The starting design is a 92-residue helical minibinder set against the carrier domain of nonribosomal peptide synthetase 13 from Aspergillus fumigatus.

Target sequence: PMSDDNERRLQEIWAEVLQLPCEAIGREDSFLSLGGESLATMKMVALARRVGFMFAVTDVMNNTSLSTLARSRHLITEQA

Starting design: GLLLFVRYIKLVAAQALPPDEGRAFRRALDEAARENGMTDGDEPTEESIRALYPHLRRAVPPDIALMFYEFMLWVRPNMSDSEIRREVRRLQ

Backbone model:
């Protein structure tokens, strides 16, 4: 199961964009492995940014897992 | 070439963004291409993509401008002209 609020929020976004039930989306899945493609990726990143996630489009295109992406807003924005 | 690349980015933006933002995005790219003298004989480069960014930043929210800037930088080395042409056909 999802281990924190960030993972749960991202799971919900992926479910909406991909039209999948949340149960079909595991924390170790990548967006592309679930059938995402370039257009869906851009929609997903745009939605994710509006709720505070700051991972890069390239991370998604390189098959980064949901759990890693959920943490990356601290890594992407990098500490001052 | 560069115009095919720009067309692809415009199609992705038109479908990924709300209509008003998509139109502003498209206008900004068209203005940037005109102001920088971009032609069909040019190839997309980091320099040409960088030249597009200031126009996008003024036309759409900063997070959207950055998102597409990153996407363009990824597409350039990772998608061939034939792959881009195939995607353009699919998105039309």
């Amino acid at each position: 199961p999802m281990s924190d609020d960030n993972e749960r929020r991202l799971q919900e976004i992926w479910a909406e964009v991909l039209q999948l039930p949340c149960e079909a989306i595991g924390r170790e899945d990548s967006f592309l492995s679930l059938g995402g493609e370039s257009l869906a990726t851009m929609k997903m990143v745009a939605l994710a940014r509006r709720v505070g996630f700051m991972f890069a489009v390239t991370d998604v295109m390189n098959n980064t897992s949901l759990s890693t992406l959920a943490r990356s807003r601290h890594l992407i924005t990098e500490q001052a | 070439g560069l115009l095919l690349f720009v067309r692809y980015i415009k199609l992705v933006a038109a479908q990924a963004l709300p209509p008003d933002e998509g139109r502003a995005f498209r206008r900004a790219l068209d203005e940037a291409a005109r102001e920088n003298g971009m032609t069909d004989g040019d190839e997309p480069t980091e320099e040409s993509i960088r030249a597009l960014y200031p126009h996008l930043r003024r036309a759409v929210p900063p997070d959207i401008a950055l998102m597409f800037y990153e996407f363009m930088l990824w597409v350039r080395p990772n998608m061939s002209d034939s792959e881009i042409r195939r995607e353009v056909r699919r998105l039309q």

The binder's fourth helix makes most of the contact. Its Met67, Phe68 and Phe71 gather around the target's Met42, and its Trp74 rests against the target's Thr58 and Met61. The target's Arg49 forms a salt bridge with binder Glu70 and a hydrogen bond with the backbone of binder Asp63. From the first helix, Val12 and Gln15 reach the target's Met42 and Leu39, respectively.

Every structure here is modeled, and every statement about binding is a prediction from that model rather than a measurement. Each mutant is built from the best design so far and compared with it.

## Mutant 1: position 70

What happens when Glu70Gln turns an acid on the binder's fourth helix into an amide?

Prediction: The mutant is expected to be a stronger binder, and the change stays. Position 70 gives up its salt bridge with the target's Arg49, instead touching target Ala56 and hydrogen bonding to the backbone of target Val57. Binder Asp63 takes over the salt bridge, and binder Ala16 gains contact with target Lys43. An amide can donate a hydrogen bond where a carboxylate cannot, which may suit this stretch of backbone.

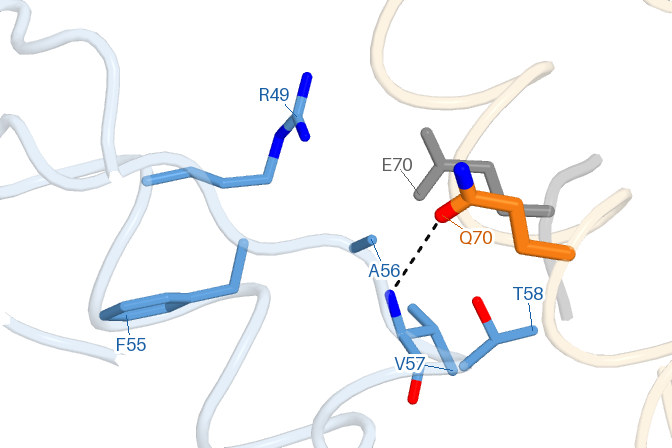
Glu70Gln near the target's Arg49, Ala56, Val57 and Thr58, with the old side chain gray, the new one orange and target residues blue. Dashes in these pictures mark polar contacts in a single prediction; some don't hold up in repeat predictions, and the text doesn't count them.

## Mutant 2: positions 16 and 18

How does the binder respond to Ala16Val + Pro18Glu, in its first helix and the following loop?

Prediction: A weaker binder is expected, so the pair is set aside. Val16 keeps alanine's contacts with the target's Met42 and Lys43 and adds a backbone hydrogen bond to target Arg50. Glu18 forms a salt bridge with that arginine, which proline only grazed. Binder Asp63 loses some contact with target Arg49, but these mostly favorable contacts do not explain the result.

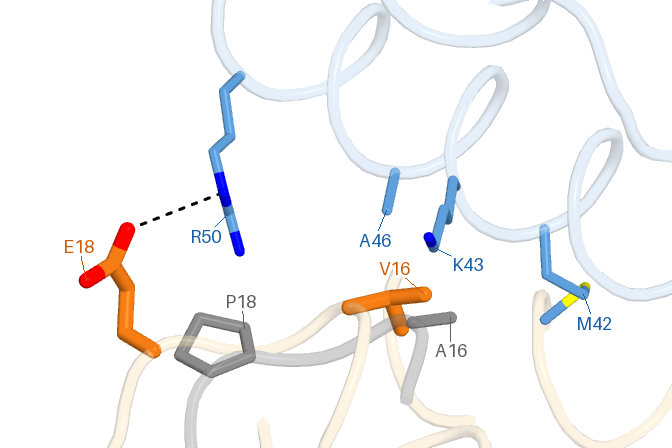
Ala16Val + Pro18Glu beside the target's Met42, Lys43, Ala46 and Arg50.

## Mutant 3: position 57

What does Arg57Leu, which removes a charge from the binder's third helix, do?

Prediction: This mutant is expected to be a weaker binder and is dropped. Neither side chain holds a steady contact with the target, so the interface offers no explanation.

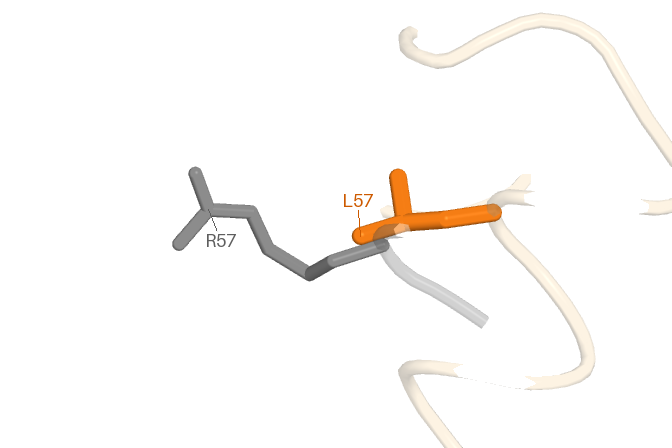
Arg57Leu, with no target residue near enough to draw.

## Mutant 4: positions 16, 70, 71 and 74

What follows from Ala16Ser + Gln70Val + Phe71Tyr + Trp74Tyr, across the binder's first and fourth helices?

Prediction: The result is expected to be a far weaker binder, and it is discarded. The model finds no reliable placement for it. Previously, Ala16 touched the target's Met42 and Lys43, Gln70 bonded to its backbone, Phe71 covered its Ser38, Met42, Val57 and Met61, and Trp74 met its Met61. New hydroxyls on this largely nonpolar surface could be costly, as could losing the amide, but no single change can be blamed.

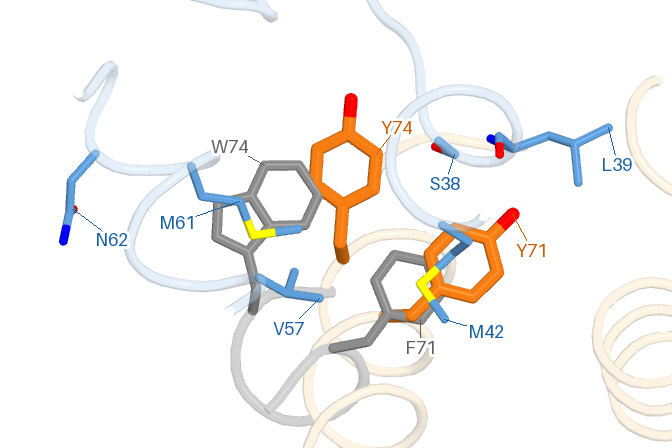
Phe71Tyr + Trp74Tyr with the target's Ser38, Met42, Val57 and Met61.

## Mutant 5: positions 8, 15, 16 and 18

How does Tyr8Trp + Gln15Val + Ala16Val + Pro18Glu, along the binder's first helix and loop, compare?

Prediction: This combination is expected to be a stronger binder, and all four changes are kept. Trp8 has no steady contact, where tyrosine brushed the target's Ser38. Val15 trades glutamine's contact with target Leu39 for a light touch on Lys43. Val16 and Glu18 engage target Arg50 as in mutant 2, with Glu18 now also lying against it.

Elsewhere, binder Val12 gains target Leu39, binder Ile64 meets target Arg49, and binder Glu21 forms a salt bridge with that arginine. Binder Gln70 and Phe71 lose target Ala56 and Val57, respectively. The difference from mutant 2 lies at position 8, 15 or both, perhaps through a small adjustment in how the helix sits.

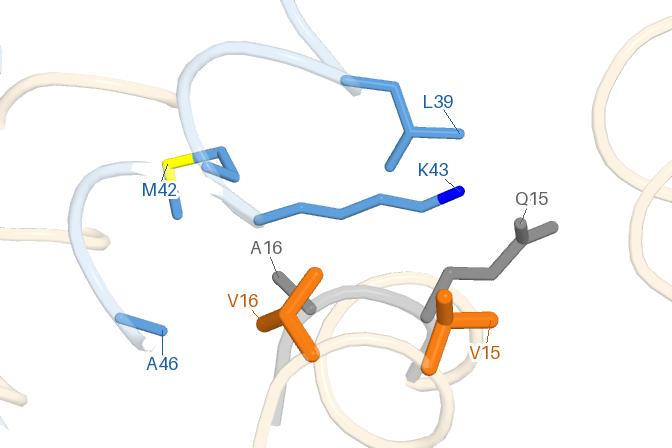
Ala16Val + Gln15Val facing the target's Leu39, Met42, Lys43 and Ala46.

## Mutant 6: position 21

What is the effect of Glu21His in the binder's second helix?

Prediction: A much weaker binder is expected, and glutamate stays. The salt bridge with the target's Arg49 disappears, and histidine finds no steady partner. Binder Ile64 also loses Arg49, while binder Gln70 loses its hold on target Val57. Histidine is mostly neutral, so it probably cannot replace a negative charge beside arginine.

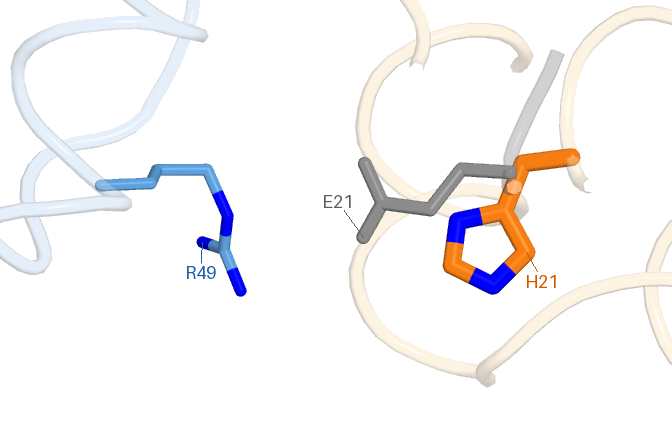
Glu21His with the target's Arg49.

## Mutant 7: position 54

Does Pro54Ala, in the binder's third helix, make a difference?

Prediction: It is expected to give a stronger binder and is carried forward. Neither residue makes steady contact with the target. Alanine generally suits a helix better than proline, so the benefit may come through the binder's own fold.

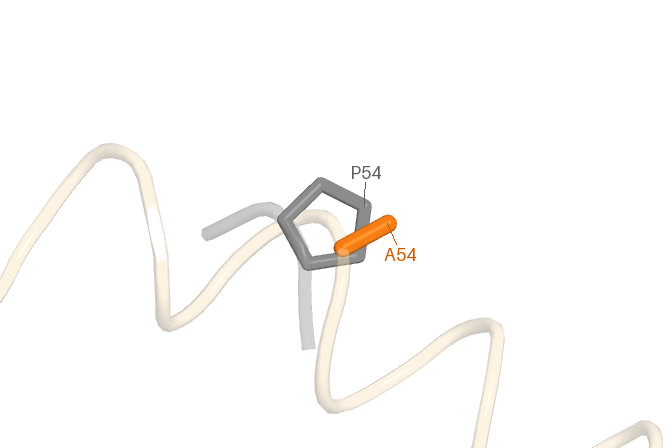
Pro54Ala, with no target residue close enough to show.

## Mutant 8: position 21

With Ala54 in place, how does Glu21His fare?

Prediction: Again the mutant is expected to be a far weaker binder, and it is not kept. Position 21 loses its salt bridge with the target's Arg49, and binder Glu18 lets go of target Arg50 too. Binder Trp8 gains target Ser38, while binder Gln70 loses some contact with target Val57. The two glutamates may help hold each other in position.

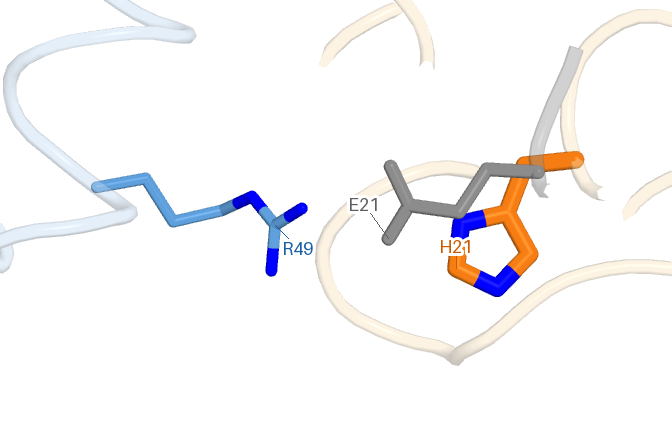
Glu21His, in the design carrying Ala54, with the target's Arg49.

## Mutant 9: positions 57 and 81

What comes of Arg57Leu + Asp81Glu, in the binder's third and fifth helices?

Prediction: The mutant is expected to be about as strong a binder, so the best design so far stands. Neither position steadily touches the target before or after. Binder Val12 loses contact with target Met42, at no evident net cost.

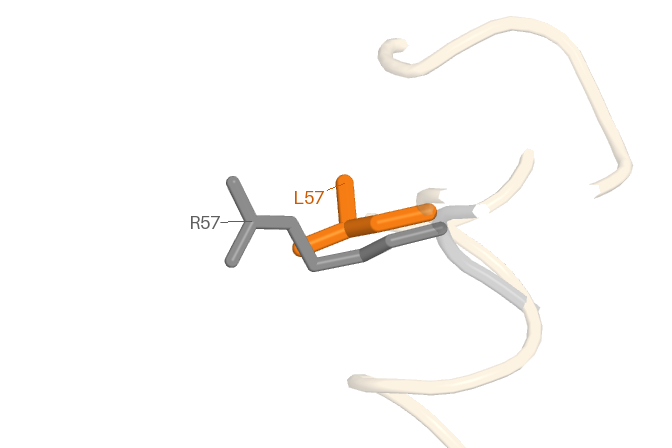
Arg57Leu as it appears in mutant 9, with no target residue in drawing range.

## Mutant 10: positions 15, 38, 71 and 74

Where does Val15His + Met38Phe + Phe71Gln + Trp74Tyr leave the binder?

Prediction: It is expected to be a far weaker binder and is dropped. No dependable bound arrangement emerges. Beforehand, binder Val15 only skimmed the target's Lys43, and binder Met38, in a loop, had no steady contact. Phe71, however, lay against the target's Ser38 and Met42, and Trp74 spanned its Leu32, Ser38, Thr41, Val57 and Met61. Making these two side chains smaller and more polar is a plausible cause, though neither is tested alone.

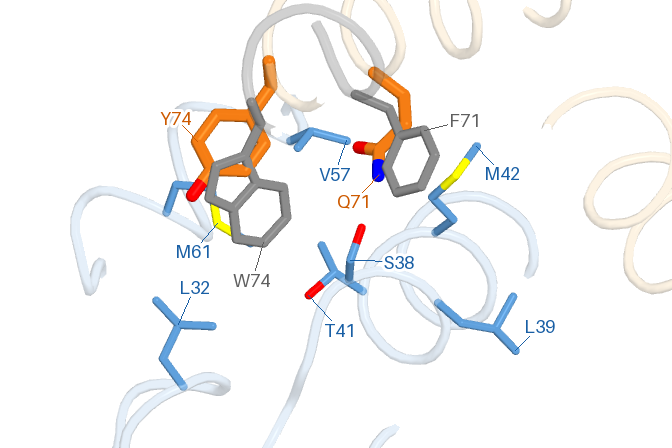
Trp74Tyr + Phe71Gln among the target's Leu32, Ser38, Thr41, Met42, Val57 and Met61.

## Mutant 11: positions 25 and 57

What about Phe25Val + Arg57Leu, in the binder's second and third helices?

Prediction: A stronger binder is expected, and both changes are adopted. Neither position has steady target contacts in either form, so any effect is presumably indirect. Arg57Leu has now appeared with three different outcomes, and Phe25Val is not tried alone, so the credit belongs to the pair in this setting.

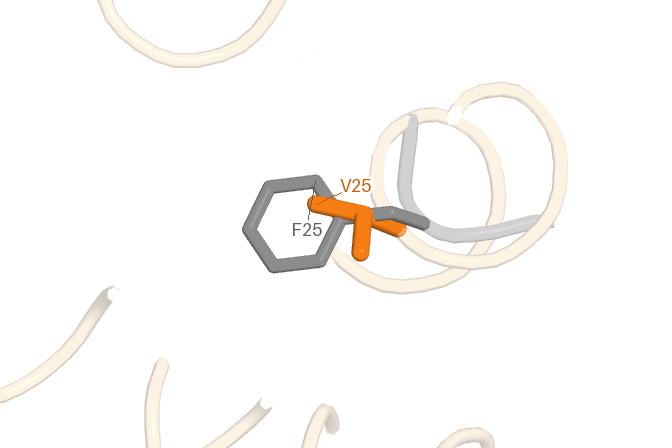
Phe25Val, with no target residue near enough to appear.

## Mutant 12: positions 18, 21, 67 and 74

How does Glu18Asp + Glu21Trp + Met67Trp + Trp74Thr, spread across the binder's contact face, turn out?

Prediction: This one is expected to be a much weaker binder and is set aside. The binder settles in a different orientation. Both glutamate salt bridges vanish: Asp18 only brushes the target's Arg49 and Ala56, and Trp21 has no steady contact. Trp67 keeps target Met42 but leaves Val45 and Ala46 for Ser38, Thr41, Val57 and Met61, much of Trp74's former site. Thr74 just reaches target Ser38. Filling that site from another position apparently does not offset the combined losses.

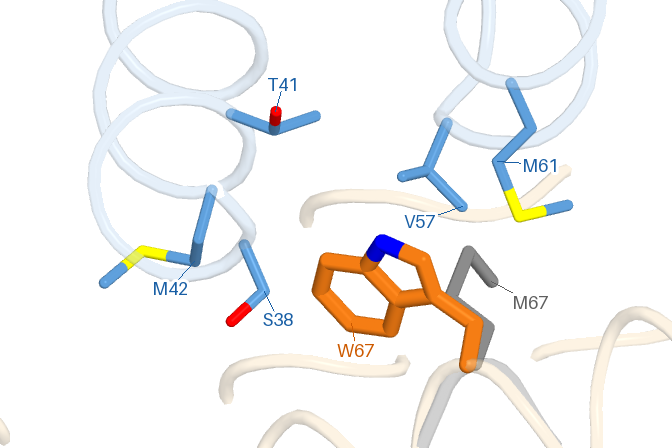
Met67Trp with the target's Ser38, Thr41, Met42, Val57 and Met61, the old binder overlaid on the new pose.

## Mutant 13: positions 18 and 68

What happens with Glu18Lys + Phe68Tyr, which reverses a charge in the binder's loop and adds a hydroxyl on its fourth helix?

Prediction: The pair is expected to make a far weaker binder, and neither is kept. Lys18 still touches the target's Arg50, but like charges replace the salt bridge. Tyr68 meets target Met42 as phenylalanine did. The charge reversal is the more obvious suspect, although the hydroxyl could contribute.

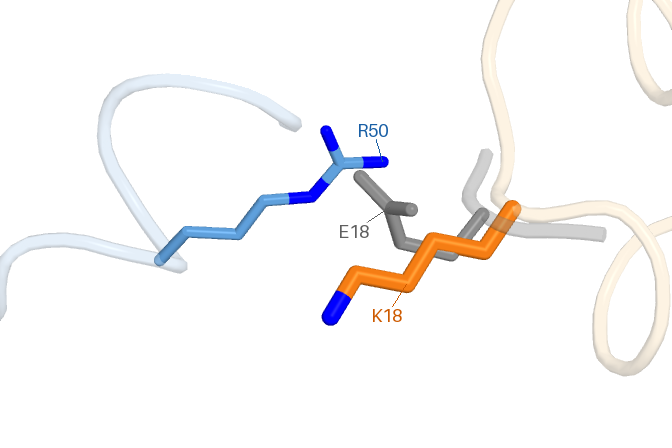
Glu18Lys next to the target's Arg50.

## Mutant 14: positions 52 and 82

What is the outcome of Leu52Gln + Ser82Glu, in the binder's third and fifth helices?

Prediction: A far weaker binder is expected, so both changes are dropped. Neither position holds a steady target contact before or after, leaving the loss unexplained. One possibility is that polar glutamine disturbs the binder's internal packing.

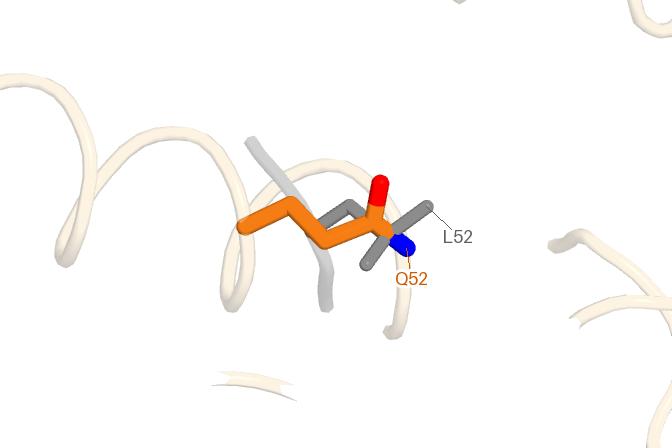
Leu52Gln, with no target residue close enough to draw.

## Mutant 15: position 21

How does Glu21His behave now that the binder carries Val25 and Leu57?

Prediction: It is expected to be a weaker binder, by a smaller margin than before, and glutamate remains. Histidine makes only glancing contact with the target's Arg49 in place of the salt bridge, and binder Trp74 loses target Leu32. The lost charge pair is common to all three histidine mutants.

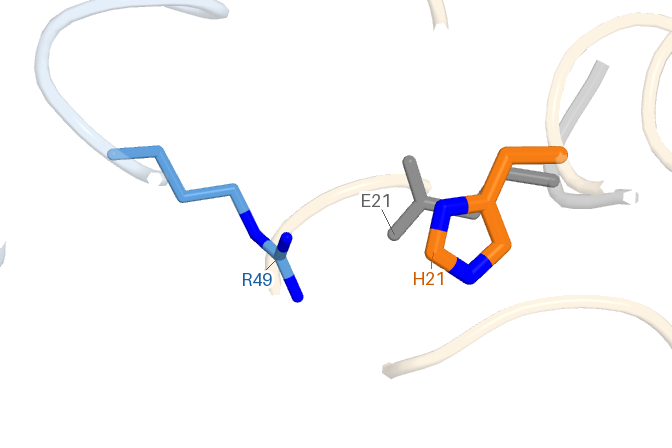
Glu21His, in the design carrying Val25 and Leu57, with the target's Arg49.

## Mutant 16: position 70

What does Gln70Leu, a nonpolar replacement of similar size on the binder's fourth helix, bring?

Prediction: The mutant is expected to be a much weaker binder, and glutamine stays. Leucine still rests against the target's Val57 and Thr58, but loses glutamine's hydrogen bonds to both backbones and to the Thr58 side chain. This site appears to need polar partners as well as a fit in shape.

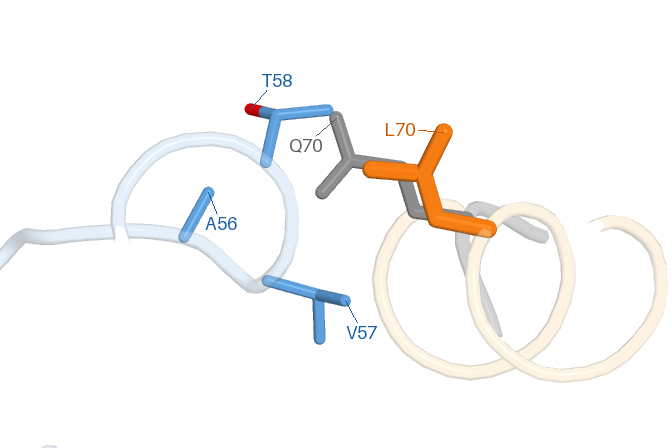
Gln70Leu beside the target's Ala56, Val57 and Thr58.

## What the target favors

The best design overall is mutant 11, expected to be a far stronger binder than the start, with a confidently modeled interface. It carries Tyr8Trp + Gln15Val + Ala16Val + Pro18Glu + Phe25Val + Pro54Ala + Arg57Leu + Glu70Gln.

Final design: GLLLFVRWIKLVAAVVLEPDEGRAVRRALDEAARENGMTDGDEPTEESIRALYAHLLRAVPPDIALMFYQFMLWVRPNMSDSEIRREVRRLQ

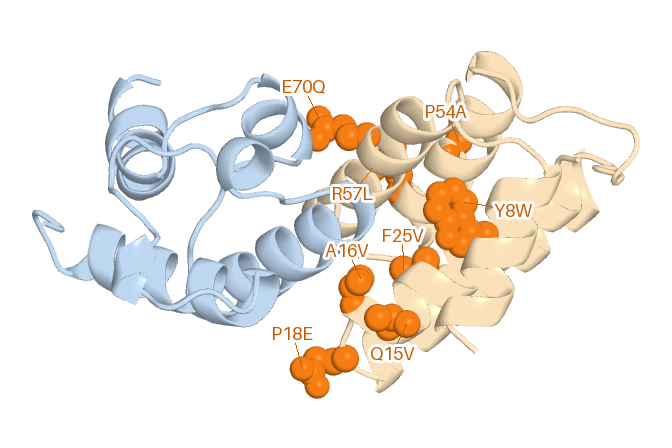
The final complex, with the target pale blue, the binder pale orange and side chains that differ from the start as orange spheres.

The predictions favor nonpolar side chains around the target's Met42, supplied by binder Val12, Val16, Met67, Phe68 and Phe71. Beside them, binder Trp74 covers the target's Leu32, Ser38, Thr41, Val57 and Met61. Every mutant replacing Phe71 or Trp74 is predicted to bind far more weakly, though always with other changes present.

The predictions also favor acids facing the target's arginines: binder Glu21 and Asp63 for Arg49, with Ile64 alongside, and binder Glu18 for Arg50. At binder position 70, they prefer glutamine, hydrogen bonded to the target's Val57 and Thr58, over glutamate or leucine.

They argue against histidine at binder position 21 and, less directly, against a positive charge at 18 or smaller, more polar residues at 71 and 74. Changes away from the interface can move predicted binding either way, so each needs judging in the design that carries it.